# Shaping a minibinder against the tail terminator

The target is the tail terminator protein: MKPPDLHTLVAHHLAELLGVPVVSTRPEGDKVPPKFVRIISTGGAGRYGRVFQGIQLTISSYAGSAATARDLAMQVDEAMNGLPVSALPVSKVTGNTPSDDPDPDTQQARHTATYQLTTIIR

The starting binder is a 63-residue helical miniprotein: SREEYLKLLIEILDDIAEFVLENIKDKELRRKLLLNISNTVEAIVKEIKKIEEKKRRKGGGSQ

Co-folded model of the target and the binder:
């Protein structure tokens, strides 16, 4: 049984809803967008029987200032909590409040939250 | 055994979840049902894991 690729589905959903690039790999060089969202799959609780699976996504919202990154992160948070009523195969989402998390390598402003999703694998 | 009936209960709950996915088209009702089913399955899986961990820790032969 093949589970859906929730990482890619969520990335596409957020990009459409928020109108910003959503990536797994941080953009580099002169072509860094002024705002973007990064999604990393960070594990999860695994299967719950044959129909459900717990996954964890860590989502970072990058912008030109901490205030703007926080605003983007709050939009992401609203979109994530709306997943169970979307077309995506997600029955439950829980997450923490996005927090200030400047990128230590690039010094870019960002806010980060971690979300646990209960996903439907059939 | 307790473990055996819990595993059977998960299979029944999974069948109900598949029925809901196939037959309930009202998005809000479907969401509510799947949420409740998934929470119940999760709790049973955690209970089974506790039973299995106790067996492994004791080596399976203690009187």
């Amino acid at each position: 049984m093949k589970p859906p690729d929730l990482h890619t589905l969520v990335a596409h959903h957020l990009a459409e809803l928020l109108g910003v690039p959503v990536v797994s790999t941080r953009p580099e060089g002169d072509k860094v967008p002024p705002k973007f969202v990064r999604i990393i799959s960070t594990g999860g609780a695994g299967r719950y029987g044959r129909v459900f699976q717990g996954i964890q996504l860590t989502i970072s919202s990058y912008a030109g200032s901490a205030a703007t990154a926080r605003d983007l992160a709050m939009q992401v948070d609203e979109a994530m909590n709306g997943l169970p009523v979307s077309a995506l195969p997600v029955s439950k989402v829980t997450g923490n409040t996005p927090s200030d998390d400047p990128d230590p390598d690039t010094q870019q402003a960002r806010h980060t939250a971690t979300y646990q999703l209960t996903t439907i694998i059939r | 055994s307790r473990e055996e009936y819990l595993k059977l209960l998960i299979e029944i709950l999974d069948d109900i979840a598949e029925f809901v996915l196939e037959n309930i088209k009202d998005k809000e009702l479907r969401r509510k049902l799947l949420l409740n089913i998934s929470n119940t399955v999760e709790a049973i899986v955690k209970e089974i894991k506790k039973i299995e961990e106790k067996k492994r820790r004791k080596g399976g032969g203690s009187q």

The site on the target spans strands bearing Phe52, Ser91, Lys92 and Ile120, loops bearing Tyr48, Gly49, Arg50, Val51 and Arg122, and a helical stretch with Pro84 and Val85. Helix 1 of the binder presents Asp14, Asp15 and Glu18 to target Arg50. Helix 2 runs from target Val85 across Phe52 to Tyr48.

All structures and shifts in binding described here are computed, and none has been checked by experiment. Each mutant is made from, and compared with, the best design so far, called the working design.

## Where the two helices meet the target

The first mutant, L34T, is predicted to leave binding about the same. Leu34, on binder helix 2, rests against target Phe52. The smaller threonine keeps that contact and also meets target Ile120. Elsewhere, binder Asp14 gains a contact with target Gly49, while binder Arg31 loses one with target Pro84. The starting sequence remains the working design.

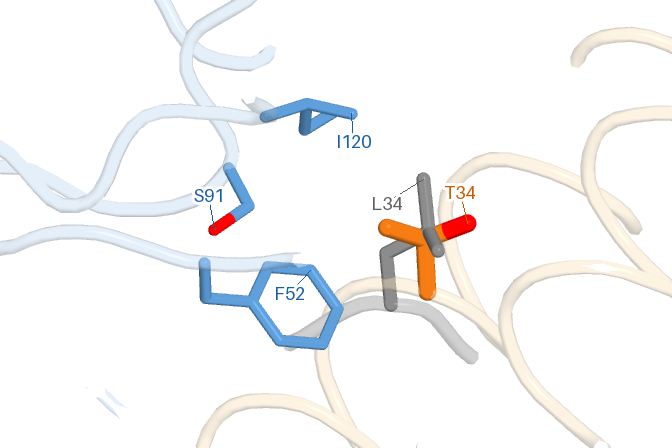
L34T beside target Phe52, Ser91 and Ile120, with the old side chain gray, the new one orange and target residues blue. The close-ups each come from a single predicted structure, whose polar contacts are dashed; a bond that most other predictions lack is treated as absent in the text.

Pairing I10V with I16L on helix 1 is expected to make little difference. Binder residue 10 only grazes target Gly49 as either isoleucine or valine, and residue 16 has no lasting contact in either form. Binder Glu18 gains a contact with target Arg122, but neither change is kept.

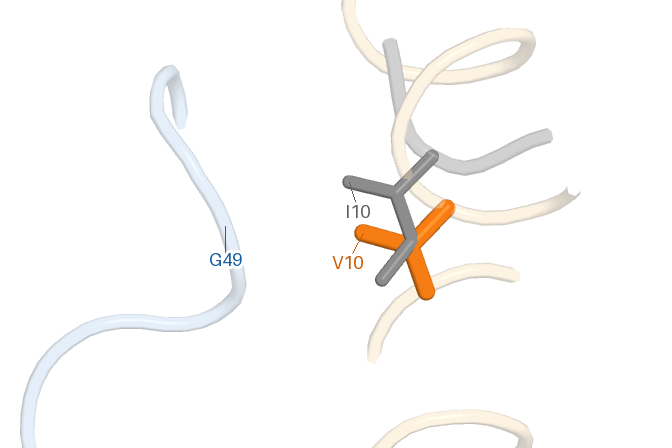
I10V near target Gly49.

E18D and E42V together are predicted to strengthen binding. On helix 1, Glu18 forms a salt bridge with target Arg50, whereas the shorter aspartate pairs with both Arg50 and Arg122. On helix 2, valine replaces a charged side chain against target Tyr48, offering the ring a nonpolar partner. Binder Leu21 also gains contact with target Arg122, and binder Val41 with target Phe52. This mutant cannot divide the credit between its changes, and both enter the working design.

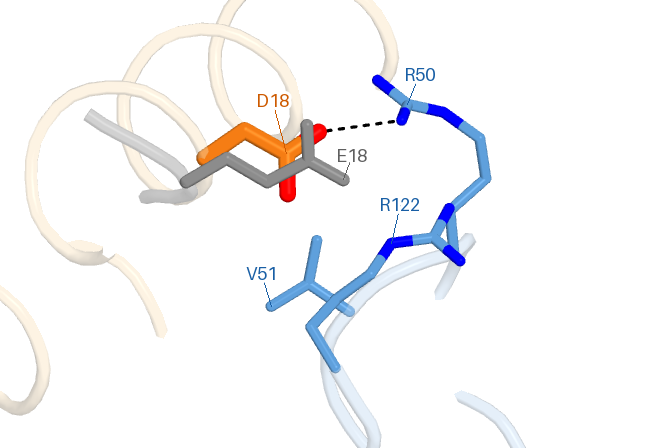
E18D with target Arg50, Val51 and Arg122.

## Around target Phe52 and Ser91

The combination of R31F and L34W on helix 2 is expected to hurt badly. In the working design, Arg31 lies against target Val85, and Leu34 just brushes target Phe52, Ser91 and Ile120. The mutant cannot be placed reliably on the target, so its contacts are unknown. The large rings may keep the helix from seating, though either could be responsible. Both are discarded.

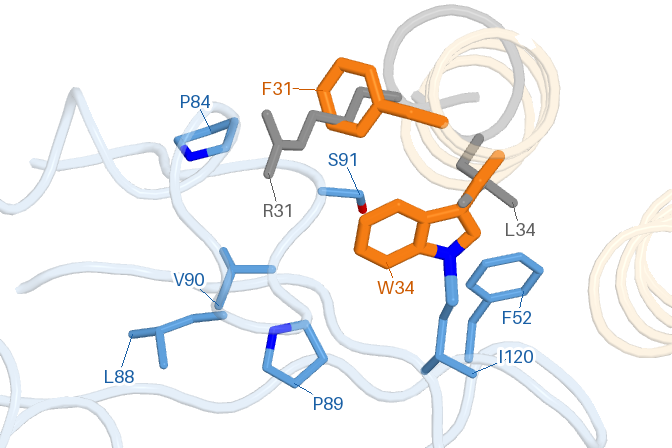
L34W and R31F with target residues including Phe52, Pro84, Ser91 and Ile120.

A17L with R31K is predicted to destabilize the complex severely. Ala17, on helix 1, tucks its methyl group against target Val51 and Phe52, where leucine may not fit. Lysine preserves the charge of binder Arg31 beside target Val85. Crowding at position 17 is therefore plausible, but the changes come together and yield no dependable binding arrangement. Neither is retained.

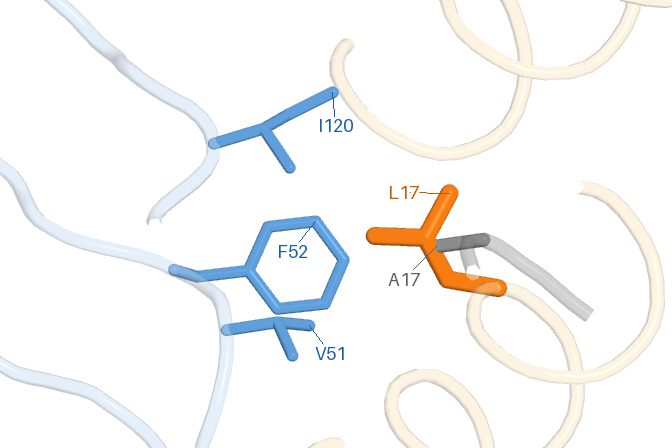
A17L beside target Val51, Phe52 and Ile120.

Much weaker binding is predicted for L34F with S38A. Binder Ser38 sits against target Phe52 and, in the working design, hydrogen-bonds to target Ser91. Alanine removes the hydroxyl, while phenylalanine adds bulk one helical turn away. Either might disturb helix 2, and the mutant's position on the target is uncertain. The working design stands.

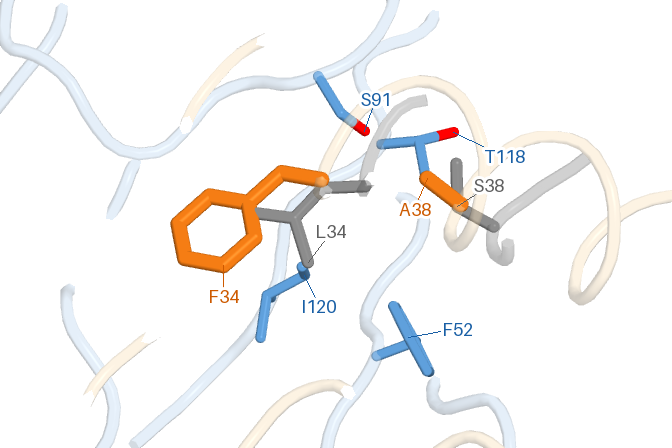
S38A and L34F with target Phe52, Ser91, Thr118 and Ile120.

The mutant carrying S38K and N39Q is expected to weaken binding greatly. Besides the Ser38 contacts, it puts at risk the hydrogen bond from binder Asn39 to target Lys92. Lysine brings a long, positive side chain near that target lysine, and glutamine extends the amide's reach. With no trustworthy model of the complex, repulsion and poor fit remain guesses. The pair is dropped.

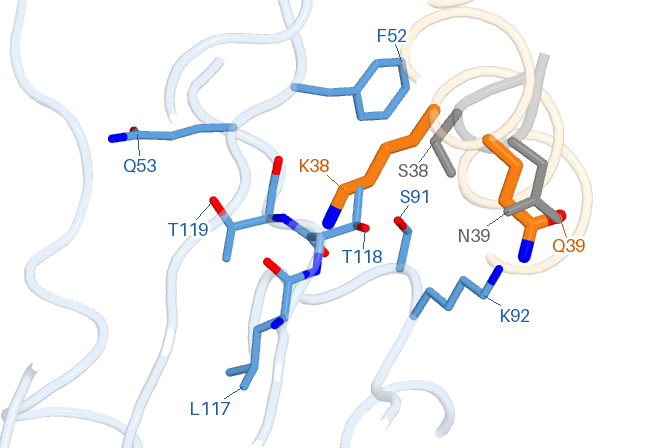
S38K and N39Q, overlaid on the working design's pose, near target Phe52, Ser91, Lys92 and Thr118.

## Polar contacts at the target's loop and strands

D14N alone is predicted to destabilize the complex sharply. Asp14, on helix 1, hydrogen-bonds to the backbone of target Arg50 and nestles against Arg50 and Val51. Asparagine is nearly the same size, yet the mutant finds no well-defined placement. This suggests that the loop favors a carboxylate, a stronger hydrogen-bond acceptor whose charge also complements the arginine. Asp14 stays.

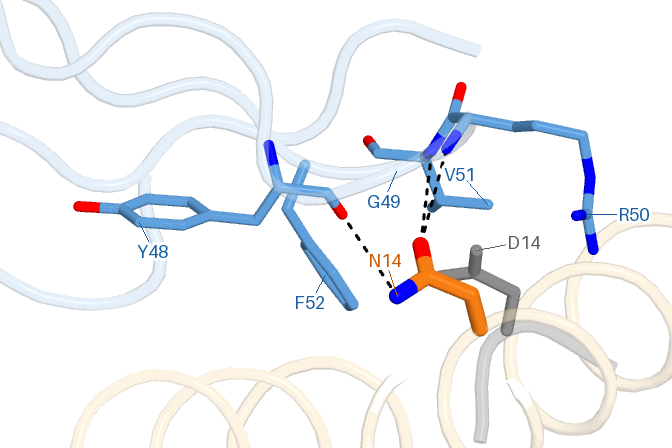
D14N beside the target segment from Tyr48 to Phe52.

On helix 2, S38D is expected to hurt considerably. It puts a charge where serine touches target Phe52 and bonds to target Ser91, and the resulting contacts cannot be assigned. Stripping water from a carboxylate beside an aromatic ring is probably costly. A preference for a small, neutral hydroxyl would also fit the alanine and lysine mutants, although those carry other changes. Ser38 is retained.

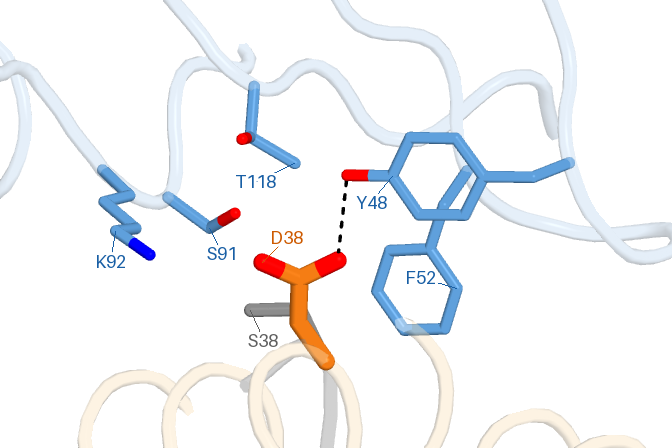
S38D among target Tyr48, Phe52, Ser91, Lys92 and Thr118.

A large loss of binding is predicted for D15G. Binder Asp15 forms a salt bridge with target Arg50, which glycine cannot make, and the mutant has no clear docking position. Glycine's flexibility may also loosen helix 1, so the lost charge need not be the only cause. The change is rejected.

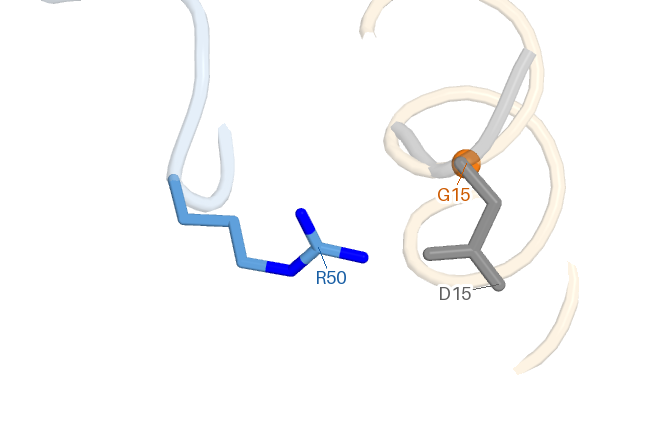
D15G opposite target Arg50.

## The rim at target Val85, Arg122 and Tyr48

I10V combined with R31A is predicted to stabilize the complex. Binder Val10 skims target Gly49 just as isoleucine does. On helix 2, Arg31 touches target Val85, while alanine meets both Pro84 and Val85. A methyl group may suit this nonpolar patch better than a long, charged chain. The earlier neutral mutant containing I10V points toward R31A, but does not isolate it. Both changes join the working design.

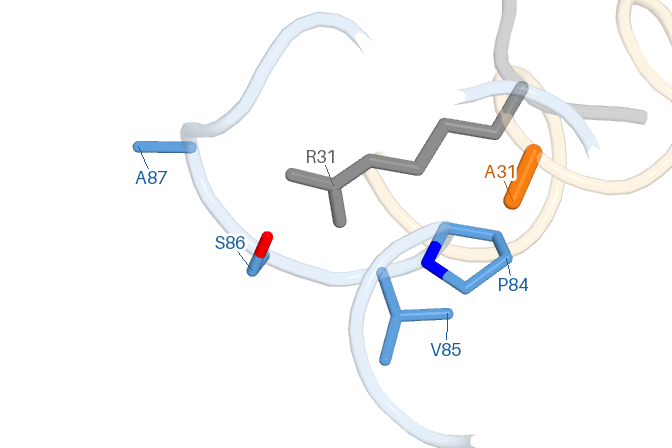
R31A beside target Pro84, Val85, Ser86 and Ala87.

Together, L21F and V42M are expected to weaken binding markedly. Leu21, on helix 1, fits against target Ile120 and Arg122, and binder Val42 against target Tyr48. Both replacements remain hydrophobic but are larger, and no convincing complex emerges. Shape may matter at either position, and the working design keeps its leucine and valine.

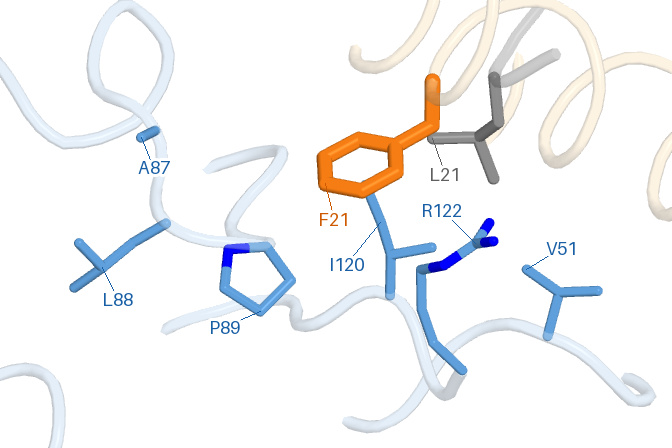
L21F with target residues including Val51, Ile120 and Arg122.

D18G is predicted to destabilize the complex strongly. Binder Asp18 bridges target Arg50 and Arg122, whereas glycine holds no persistent contact with the target. Losing the negative charge between the arginines is the likely cause, perhaps compounded by a more flexible helix. Asp18 remains.

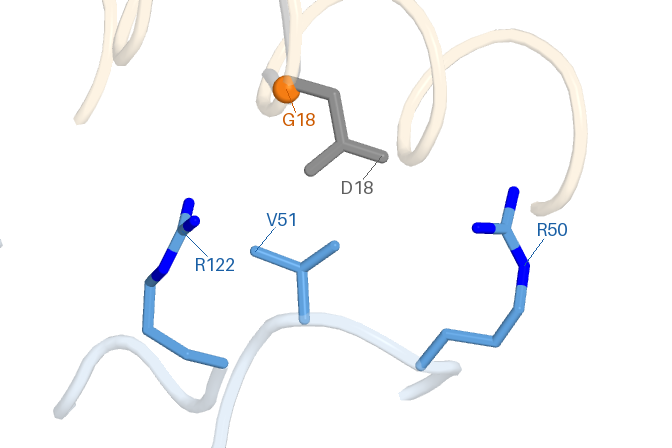
D18G with target Arg50, Val51 and Arg122.

One turn farther along helix 1, E22D is expected to help. Glu22 has no stable partner on the target, but aspartate forms a salt bridge with target Arg122. The charge is unchanged, so the gain probably comes from where the shorter, less flexible side chain holds its carboxylate. Asp22 is carried into the working design.

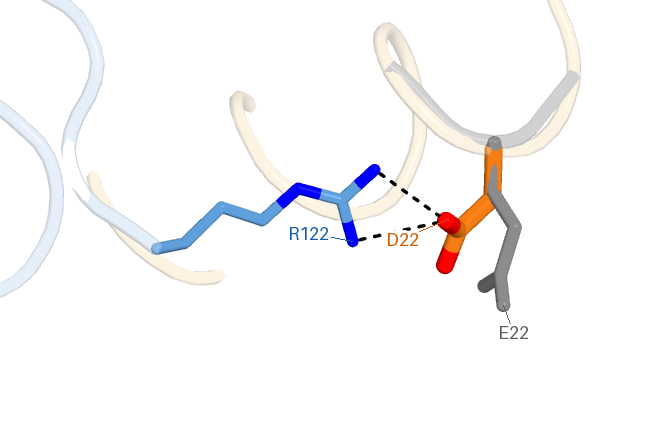
E22D near target Arg122.

V42E, which restores the starting residue, is predicted to weaken binding substantially. Like valine, glutamate lies against target Tyr48, and it even adds a hydrogen bond to it. That bond may not repay the cost of partly burying a charge. Because this change is made alone, it supports a contribution from binder Val42 itself, which is kept.

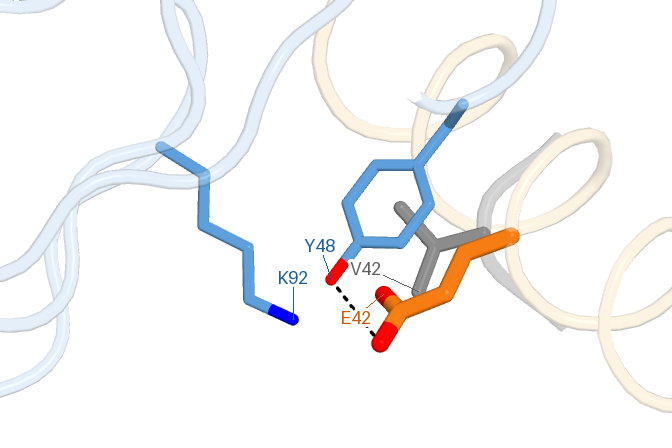
V42E with target Tyr48 and Lys92.

The pairing of D18E and A31K is expected to hurt a great deal. Binder Glu18 keeps the salt bridge to target Arg50 and touches Val51, but gives up the bridge to Arg122. Binder Lys31 trades alanine's contact with target Val85 for hydrogen bonds to the target backbone at Pro84, Ser86, Leu88 and Val90. Binder Glu11 and Asp14 gain salt bridges to target Arg50, while binder Asn39 loses its packing against target Lys92. The added polar contacts do not explain the outcome, and neither change can be blamed alone. Both are set aside.

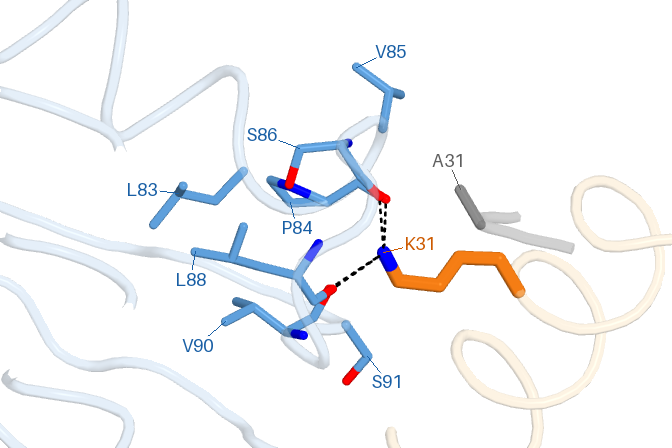
A31K with target residues including Pro84, Val85, Ser86, Leu88 and Val90.

L21I leaves predicted binding essentially unchanged. The isoleucine on helix 1 still leans on target Arg122 but loses leucine's contact with target Ile120. That contact appears dispensable when size and hydrophobicity are preserved. The working design retains Leu21.

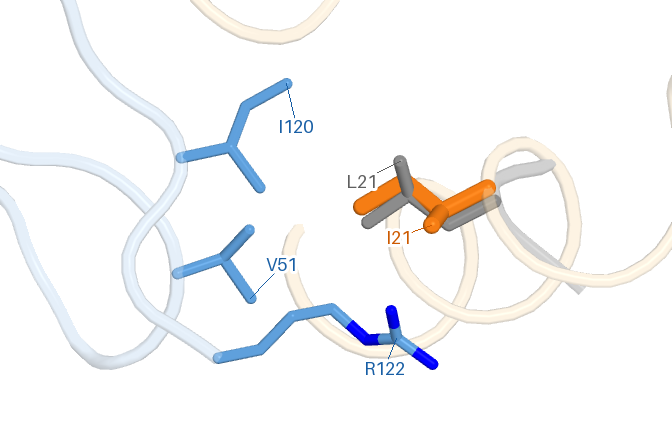
L21I beside target Val51, Ile120 and Arg122.

## The whole interface

The best design carries I10V, E18D, E22D, R31A and E42V. It is predicted to bind far more strongly than the starting binder, and its interface is modelled with confidence.

Its sequence is: SREEYLKLLVEILDDIADFVLDNIKDKELRAKLLLNISNTVVAIVKEIKKIEEKKRRKGGGSQ

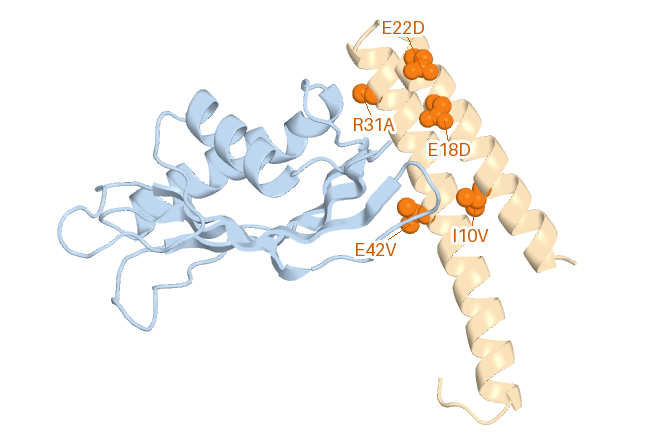
The final complex, with the target pale blue, the binder pale orange and the side chains that differ from the start as orange spheres.

On helix 1, the predictions favor a stripe of aspartates facing the target's arginines. Binder Asp14 holds the backbone of target Arg50, Asp15 pairs with its side chain, Asp18 spans target Arg50 and Arg122, and Asp22 pairs with the latter. Alongside them, a small Ala17 and a leucine or isoleucine at position 21 supply nonpolar contact.

On helix 2, they favor compact hydrophobic side chains around a polar center. Binder Ala31 meets target Val85, Ile37 and Val41 cover target Phe52, and Val41, Val42 and Val45 line target Tyr48. Between these patches, binder Ser38 hydrogen-bonds to target Ser91, while binder Leu35 and Asn39 engage target Lys92. Positions 35, 37, 41 and 45 are never varied, so their roles rest on modelled contacts alone.

The predictions argue against removing the acids at binder positions 14, 15 and 18, or placing one at 38 or 42. Larger side chains at 17, 21, 31 and 34 also look unfavorable, although that evidence comes only from paired changes.